Substitutions in a nanobody against holo-[acyl-carrier-protein] synthase

The nanobody covers a largely hydrophobic beta-sheet face of holo-[acyl-carrier-protein] synthase from Pseudomonadota and reaches an adjoining helix. All structures and binding effects described here are computed, and none is measured.

Target sequence: MIGTDIIDKRRIATLYQKHGQRLAEKILHPDELAQLPAQKDPVRYLALRWAAKEALGKAFGTGLRAPLVMPAICLSKNALGAPAFAPTIVVQTMQTARHIAQIHLSLSDEHDYAVAFVWCEAAR

Starting nanobody: QVQLVESGGGMVQPGGSLRLSCAASGFTLSSYAMSWVRRAPGKGPEWVSTITPSGDYTSYADSVKGRFTISRDNAKNTLYLQMNSLKPEDTALYYCARIPGSGSSYGRFHWGQGTQVTVSS

Co-folded model of the target and the binder:
């Protein structure tokens, strides 16, 4: 199962300017929100996470609806330092129900866009 | 019926070039962002490139930046991937993929049968 999404960072910039912390709370897991003040480019941080979470919802075939809301999803890094999804309760539950062995995440941003690609590797 | 048909693959030597095509039917290409994805033997899918519906913006995986160019001809309902300076690591089955619209997962992720690119070492 594959999901991908592309987010215009300028739209995120506009929304962040208008809503500030409220937007961040809608996008970010509490652990991610705790790290937001340390980010040099908070718009980039938000856009990449939004794109990744949209891509995960597409890969799961559900979209971003309860229980898979954006604050229930947390990005982390794996042992190699590459972006990954942290094993939060909602993500683990949905991964197990779908017989997914591994969830792979690729992120990129370029100019005004953030791109995310998610591949769910099936269990044997 | 949404259909995506990739073509233009083949065998090339390292340093060579190929241009892949993806003919779309059953939908209007200009309404969708599109991607190229590749799968090497024994490996999972790897994202290669994405282009916006209008073609205004493109993005690339680090492994292909500067060598590959994604483009679209919305009048011909066709997506392209120009691949230059090919390396043995680029050997894979290449797919074009339609990115579902925003919101819930109401749209299917569609991709074609793929076109094989083989770069001999």
């Amino acid at each position: 199962m594959i999901g991908t999404d592309i987010i215009d960072k300028r739209r995120i910039a506009t929304l962040y300017q208008k809503h500030g912390q409220r937007l961040a709370e809608k996008i970010l897991h509490p652990d991610e929100l705790a790290q937001l003040p340390a980010q040099k480019d908070p718009v980039r941080y938000l856009a990449l996470r939004w794109a990744a979470k949209e891509a995960l919802g597409k890969a799961f075939g559900t979209g971003l609806r309860a229980p898979l809301v954006m604050p229930a999803i947390c990005l982390s890094k794996n042992a190699l330092g590459a972006p990954a999804f942290a094993p939060t309760i909602v993500v683990q539950t949905m991964q197990t129900a779908r017989h997914i062995a591994q969830i792979h995440l690729s992120l990129s941003d370029e100019h005004d866009y953030a791109v995310a690609f998610v591949w769910c590797e099936a269990a044997r | 019926q949404v259909q995506l048909v990739e073509s233009g693959g083949g065998m090339v030597q390292p340093g060579g070039s190929l241009r892949l095509s993806c003919a779309a039917s059953g939908f209007t290409l200009s309404s969708y962002a599109m991607s190229w994805v590749r799968r090497a033997p024994g490996k999972g899918p790897e994202w290669v490139s994405t282009i916006t519906p209008s073609g205004d913006y493109t993005s690339y995986a680090d492994s292909v930046k500067g060598r590959f160019t994604i483009s679209r001809d919305n009048a011909k309902n066709t997506l392209y991937l120009q691949m230059n300076s090919l390396k043995p690591e680029d050997t894979a089955l290449y797919y074009c993929a339609r990115i579902p619209g925003s919101g819930s997962s109401y749209g299917r992720f569609h991709w074609g049968q793929g076109t094989q690119v083989t770069v001999s070492s």

Numbering is sequential along each chain and follows no antibody scheme. Initially, the binder's framework residues Val37, Pro45, Trp47 and Trp111 cover target Ile2, Ser108, Val115, Phe117 and Trp119. CDR2 meets target Tyr113, while CDR3 lies against target Ile2, Thr4 and Lys58. Each candidate is made from the incumbent, the best binder so far, and compared with it.

(1) Tyr57Glu is flagged for a predicted loss of affinity. The CDR2 tyrosine rests against target Tyr113, whereas the glutamate variant cannot be placed reliably. A negative charge may be unwelcome near target Glu110 and Asp112. The starting design stays.

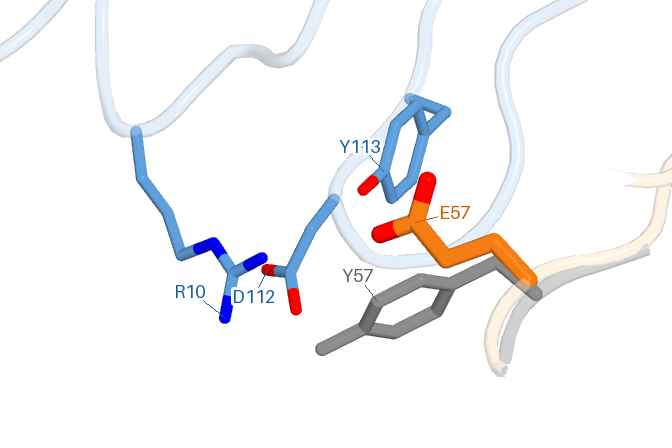
Tyr57Glu laid onto the earlier pose, with the old side chain gray, the new one orange, and target Arg10, Asp112 and Tyr113 blue. These views use one predicted model apiece and draw its polar contacts as dashes; only those that persist from model to model count as bonds in the text.

(2) Per the model, Pro100Asp probably enhances recognition of the target. This CDR3 position keeps its backbone hydrogen bond to target Lys58 but stops packing against it. Elsewhere, binder Thr50 gains contact with target Val115, and binder Tyr57 meets and hydrogen-bonds to target Asp112. A carboxylate plausibly suits the nearby lysine, although no salt bridge appears. Asp100 is carried forward.

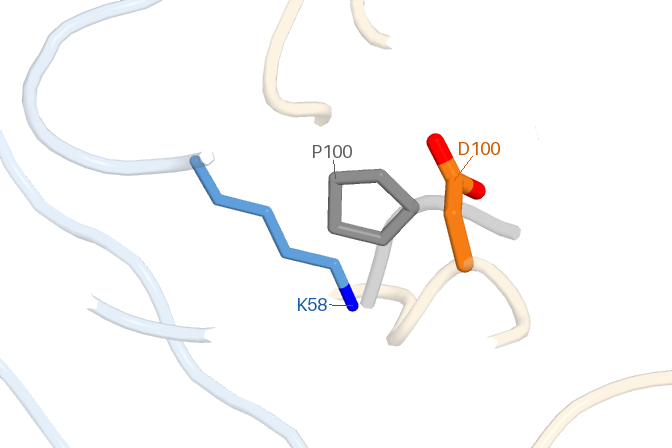
Pro100Asp with target Lys58.

(3) The Thr52Ile candidate is predicted to bind far more weakly than the incumbent. Thr52 in CDR2 lies against target Tyr113, and with isoleucine no dependable pose emerges. The added bulk or the missing hydroxyl may be responsible. Threonine is retained.

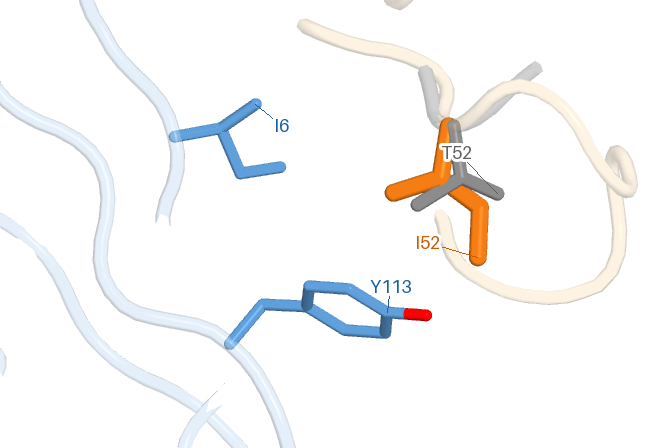
Thr52Ile with target Ile6 and Tyr113.

(4) The computed effect of Ala33Phe with Phe109Ser is a greatly weakened interaction. In the incumbent, Ala33 in CDR1 grazes target Ile6, and Phe109 in CDR3 covers target Ile2, Gly3 and Thr4. The candidate has no reliable pose and is dropped. Crowding at position 33 and lost hydrophobic contact at 109 are both plausible, but cannot be separated.

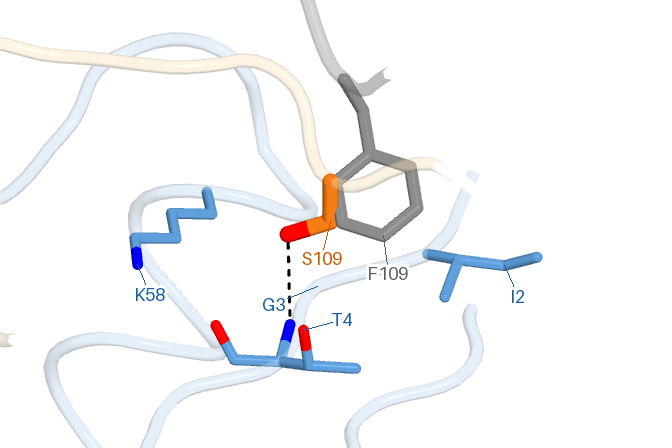
Phe109Ser with target Ile2, Gly3, Thr4 and Lys58.

(5) Thr52Ile with Thr58Tyr carries a predicted affinity loss. Within CDR2, position 52 still meets target Tyr113, and position 58 still only brushes target Glu110. Binder Ser102 gains a hydrogen bond to target Asp5, and binder Tyr106 reaches target Arg65. However, binder Thr50 leaves target Val115, and binder Ser59 loses its hydrogen bond to target Ser108. Tyr58 appears to soften the penalty of Ile52, but neither is kept.

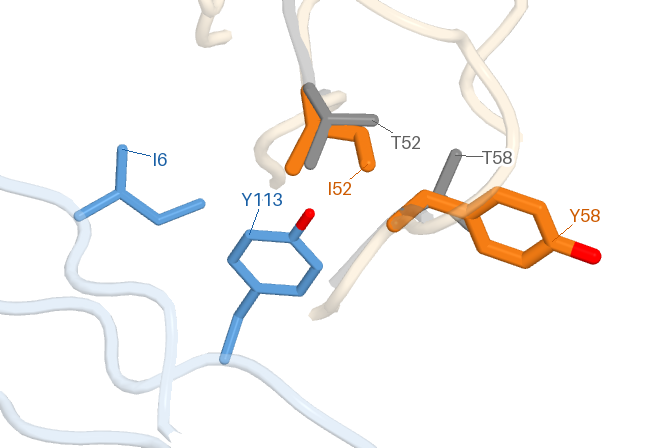
Thr52Ile and Thr58Tyr with target Ile6 and Tyr113.

(6) According to the model, Ala33Asn with Thr58Ser probably impairs recognition severely. The original residues make only glancing contact with target Ile6 and Glu110, respectively, yet the candidate's placement becomes uncertain. Such light contacts do not explain the loss or identify which substitution causes it. Both are discarded.

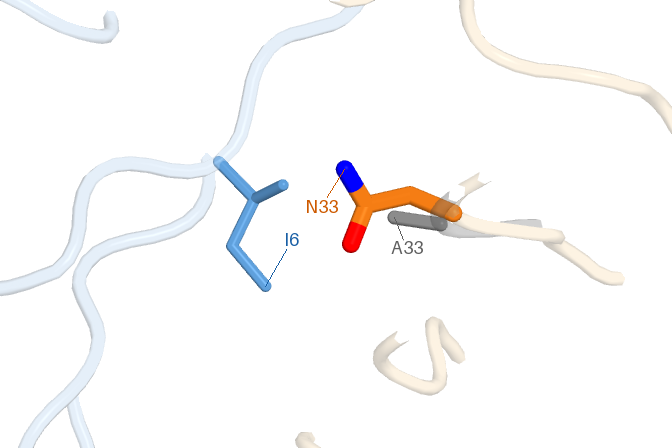
Ala33Asn with target Ile6.

(7) For Gly101Pro with Phe109Leu, modelled binding is stronger than that of the incumbent. In CDR3, Gly101 has no persistent contact, while proline lightly touches target Asp5 and Lys58. Leu109 holds target Ile2 but releases Gly3 and Thr4. Binder Tyr57 moves from target Asp112 to Ile6 and Glu110, hydrogen-bonding to the latter's backbone. Proline may stiffen the loop, and leucine may suffice for hydrophobic contact, but neither effect is isolated. Both substitutions are carried forward.

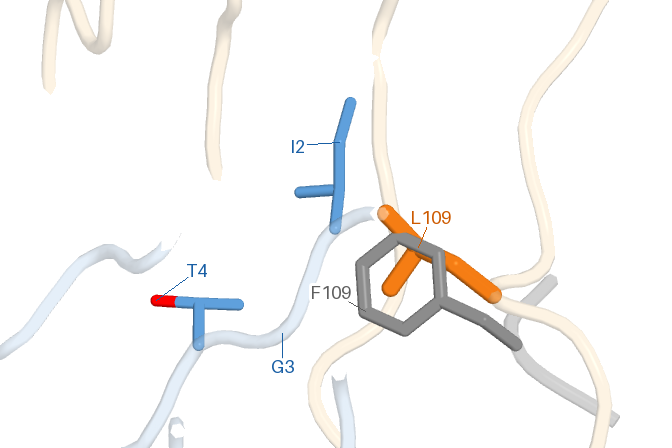
Phe109Leu with target Ile2, Gly3 and Thr4.

(8) Together, Tyr57Leu and Leu109Met are expected to weaken the interaction. Leu57 retains target Tyr113 but gives up target Ile6 and Glu110, including the backbone hydrogen bond. Met109 touches target Gly3 instead of Ile2, possibly a poorer hydrophobic match. Either substitution could account for the decline, and the incumbent stands.

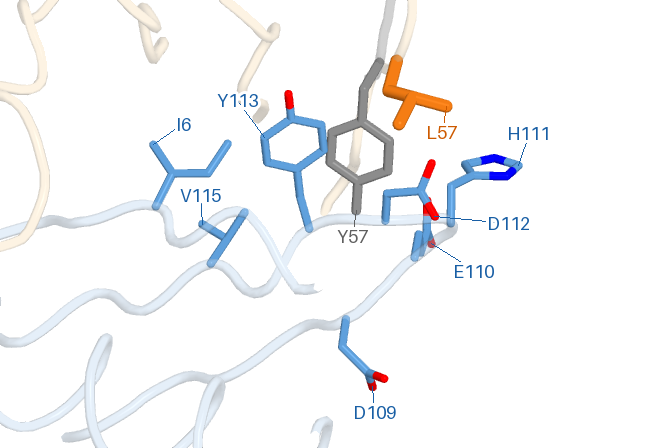
Tyr57Leu with target residues including Ile6, Glu110 and Tyr113.

(9) Thr52Ile, now alongside Pro101 and Leu109, is flagged for a large predicted affinity loss. Both threonine and isoleucine sit against target Tyr113, so the contacts offer no explanation. All three candidates bearing Ile52 so far fare worse, suggesting a preference for the smaller, polar threonine, which stays.

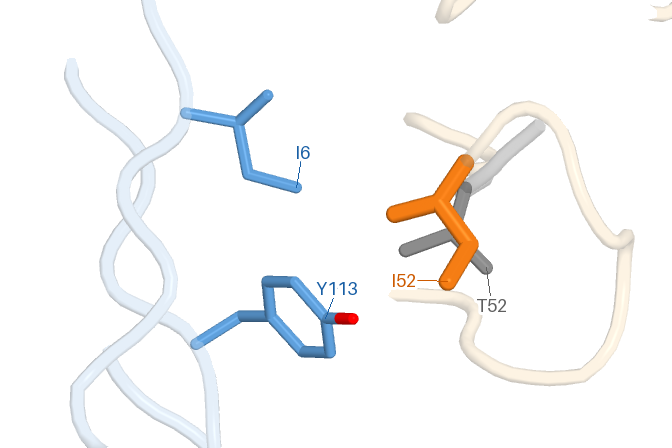
Thr52Ile with target Ile6 and Tyr113.

(10) The model indicates that Tyr57Gly probably improves recognition. Tyrosine contacts target Ile6, Glu110 and Tyr113 and hydrogen-bonds to the Glu110 backbone, whereas glycine merely skims Tyr113. The binder's framework Tyr60, however, gains a backbone hydrogen bond to target Glu110. Removing the side chain may let this segment settle against the target in a way that glutamate and leucine do not. Gly57 is carried forward.

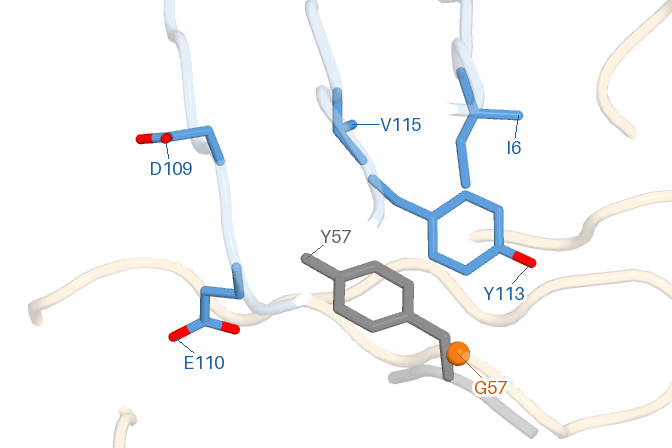
Tyr57Gly with target Ile6, Asp109, Glu110, Tyr113 and Val115.

(11) The Asp100Arg candidate has weaker computed binding than the incumbent. The backbone hydrogen bond to target Lys58 disappears, leaving marginal contact with target Asp5 and Lys58. Charge near the lysine could explain why aspartate outperforms both neutral proline and positive arginine. Asp100 remains.

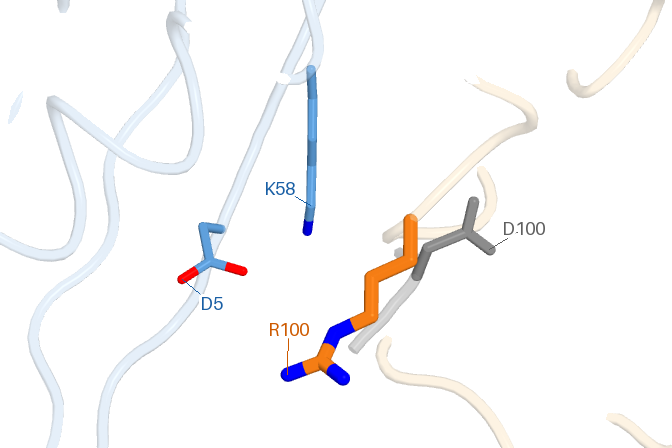
Asp100Arg with target Asp5 and Lys58.

(12) The predicted consequence of Thr50Trp is a weaker interaction. The CDR2 threonine touches target Val115, and tryptophan adds contact with target Tyr113 and a hydrogen bond to target Ser108. The pose shifts: binder Val37 and Arg39 reach target Trp119, and Arg39 forms a salt bridge with target Glu121. Meanwhile, binder Pro45 leaves target Ile2, and target Glu110 loses both its hydrogen bond with binder Tyr60 and its salt bridge with binder Lys65. The bulky indole seems to displace more useful contacts than it creates, and Thr50 is kept.

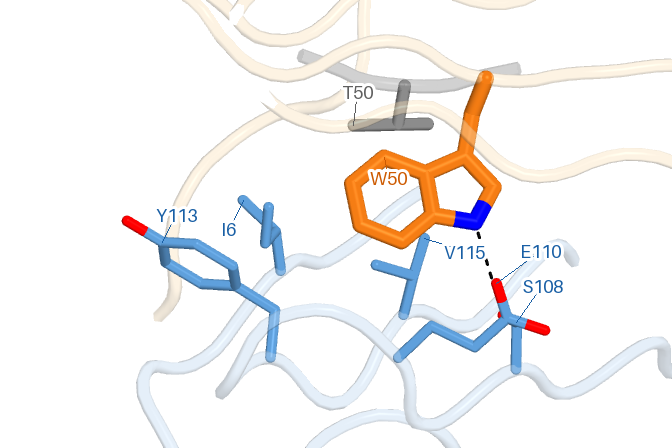
Thr50Trp with target Ile6, Ser108, Glu110, Tyr113 and Val115.

(13) Ser102Asn registers as roughly neutral for predicted affinity. The CDR3 serine hydrogen-bonds to target Asp5 and rests against target Glu54. Asparagine bonds to Glu54 instead, while binder Gly103 loses its backbone hydrogen bond to that residue. These polar changes may roughly cancel. The incumbent is unchanged.

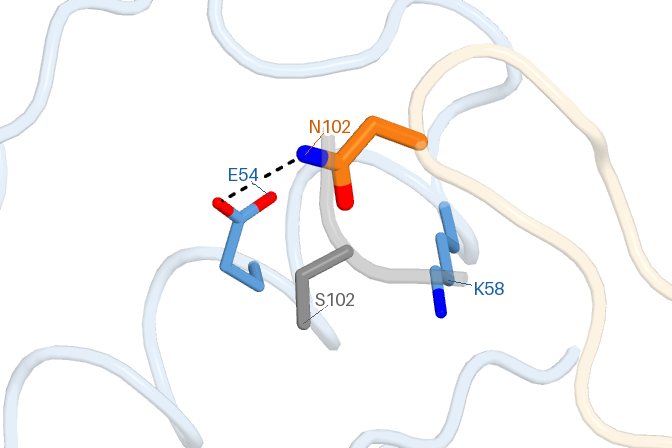
Ser102Asn, with the old binder laid onto the new pose, beside target Glu54 and Lys58.

(14) Per the model, Tyr106Gln probably leaves recognition intact. The CDR3 tyrosine lies across the target loop residues Gly61, Thr62, Gly63 and Arg65. Glutamine replaces this packing with a hydrogen bond to the backbone of target Gly61, apparently an even trade. Tyr106 is retained.

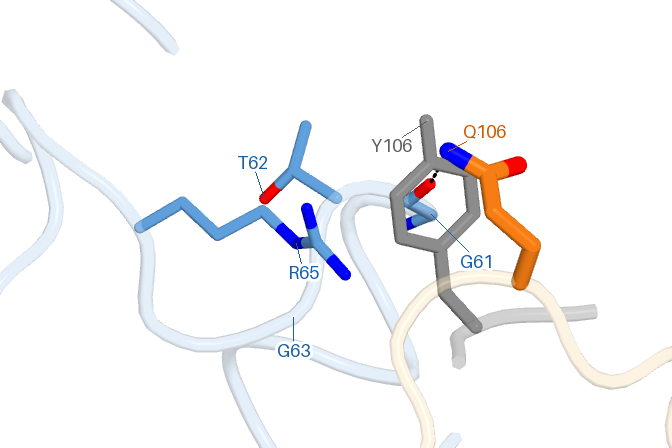
Tyr106Gln with target Gly61, Thr62, Gly63 and Arg65.

(15) For Gly103Asn, expected binding is on par with that of the incumbent. This CDR3 position loses its backbone hydrogen bond to target Glu54 and makes no lasting contact. Binder Ser102 gains a hydrogen bond to the same glutamate, which may compensate. Gly103 stays.

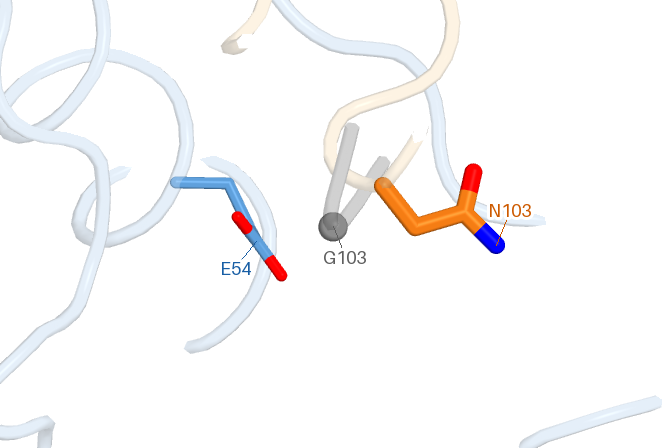
Gly103Asn with target Glu54.

The best design overall is candidate 10, which combines Tyr57Gly, Pro100Asp, Gly101Pro and Phe109Leu. It is predicted to bind far better than the starting nanobody, with a confidently modelled interface.

Final sequence: QVQLVESGGGMVQPGGSLRLSCAASGFTLSSYAMSWVRRAPGKGPEWVSTITPSGDGTSYADSVKGRFTISRDNAKNTLYLQMNSLKPEDTALYYCARIDPSGSSYGRLHWGQGTQVTVSS

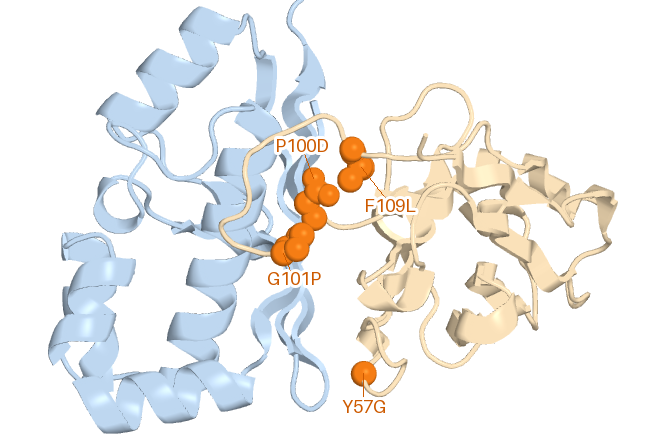
The final complex, with the target pale blue, the binder pale orange, and side chains that differ from the start as orange spheres.

The predictions favor a binder that covers the target's sheet with hydrophobic side chains: Val37, Pro45 and Trp47 over target Val115, Phe117 and Trp119, and Ile99, Leu109 and Trp111 over target Ile2 and Thr4. Leu109 is supported only as a pair with Pro101. Polar contacts border this core, with binder Asp56 bonding to target Tyr113, and binder Tyr60 and Lys65 holding target Glu110. In CDR3, an acidic residue is preferred at position 100 beside target Lys58, while positions 102, 103 and 106 each tolerate an amide side chain without gain.

In CDR2, the predictions favor small residues: threonine at 50 and 52, and glycine at 57. They disfavor tryptophan at 50, isoleucine at 52, glutamate at 57 and, in CDR3, arginine at 100. Enlarging binder Ala33 or placing serine or methionine at 109 also looks risky, although that evidence comes only from paired substitutions.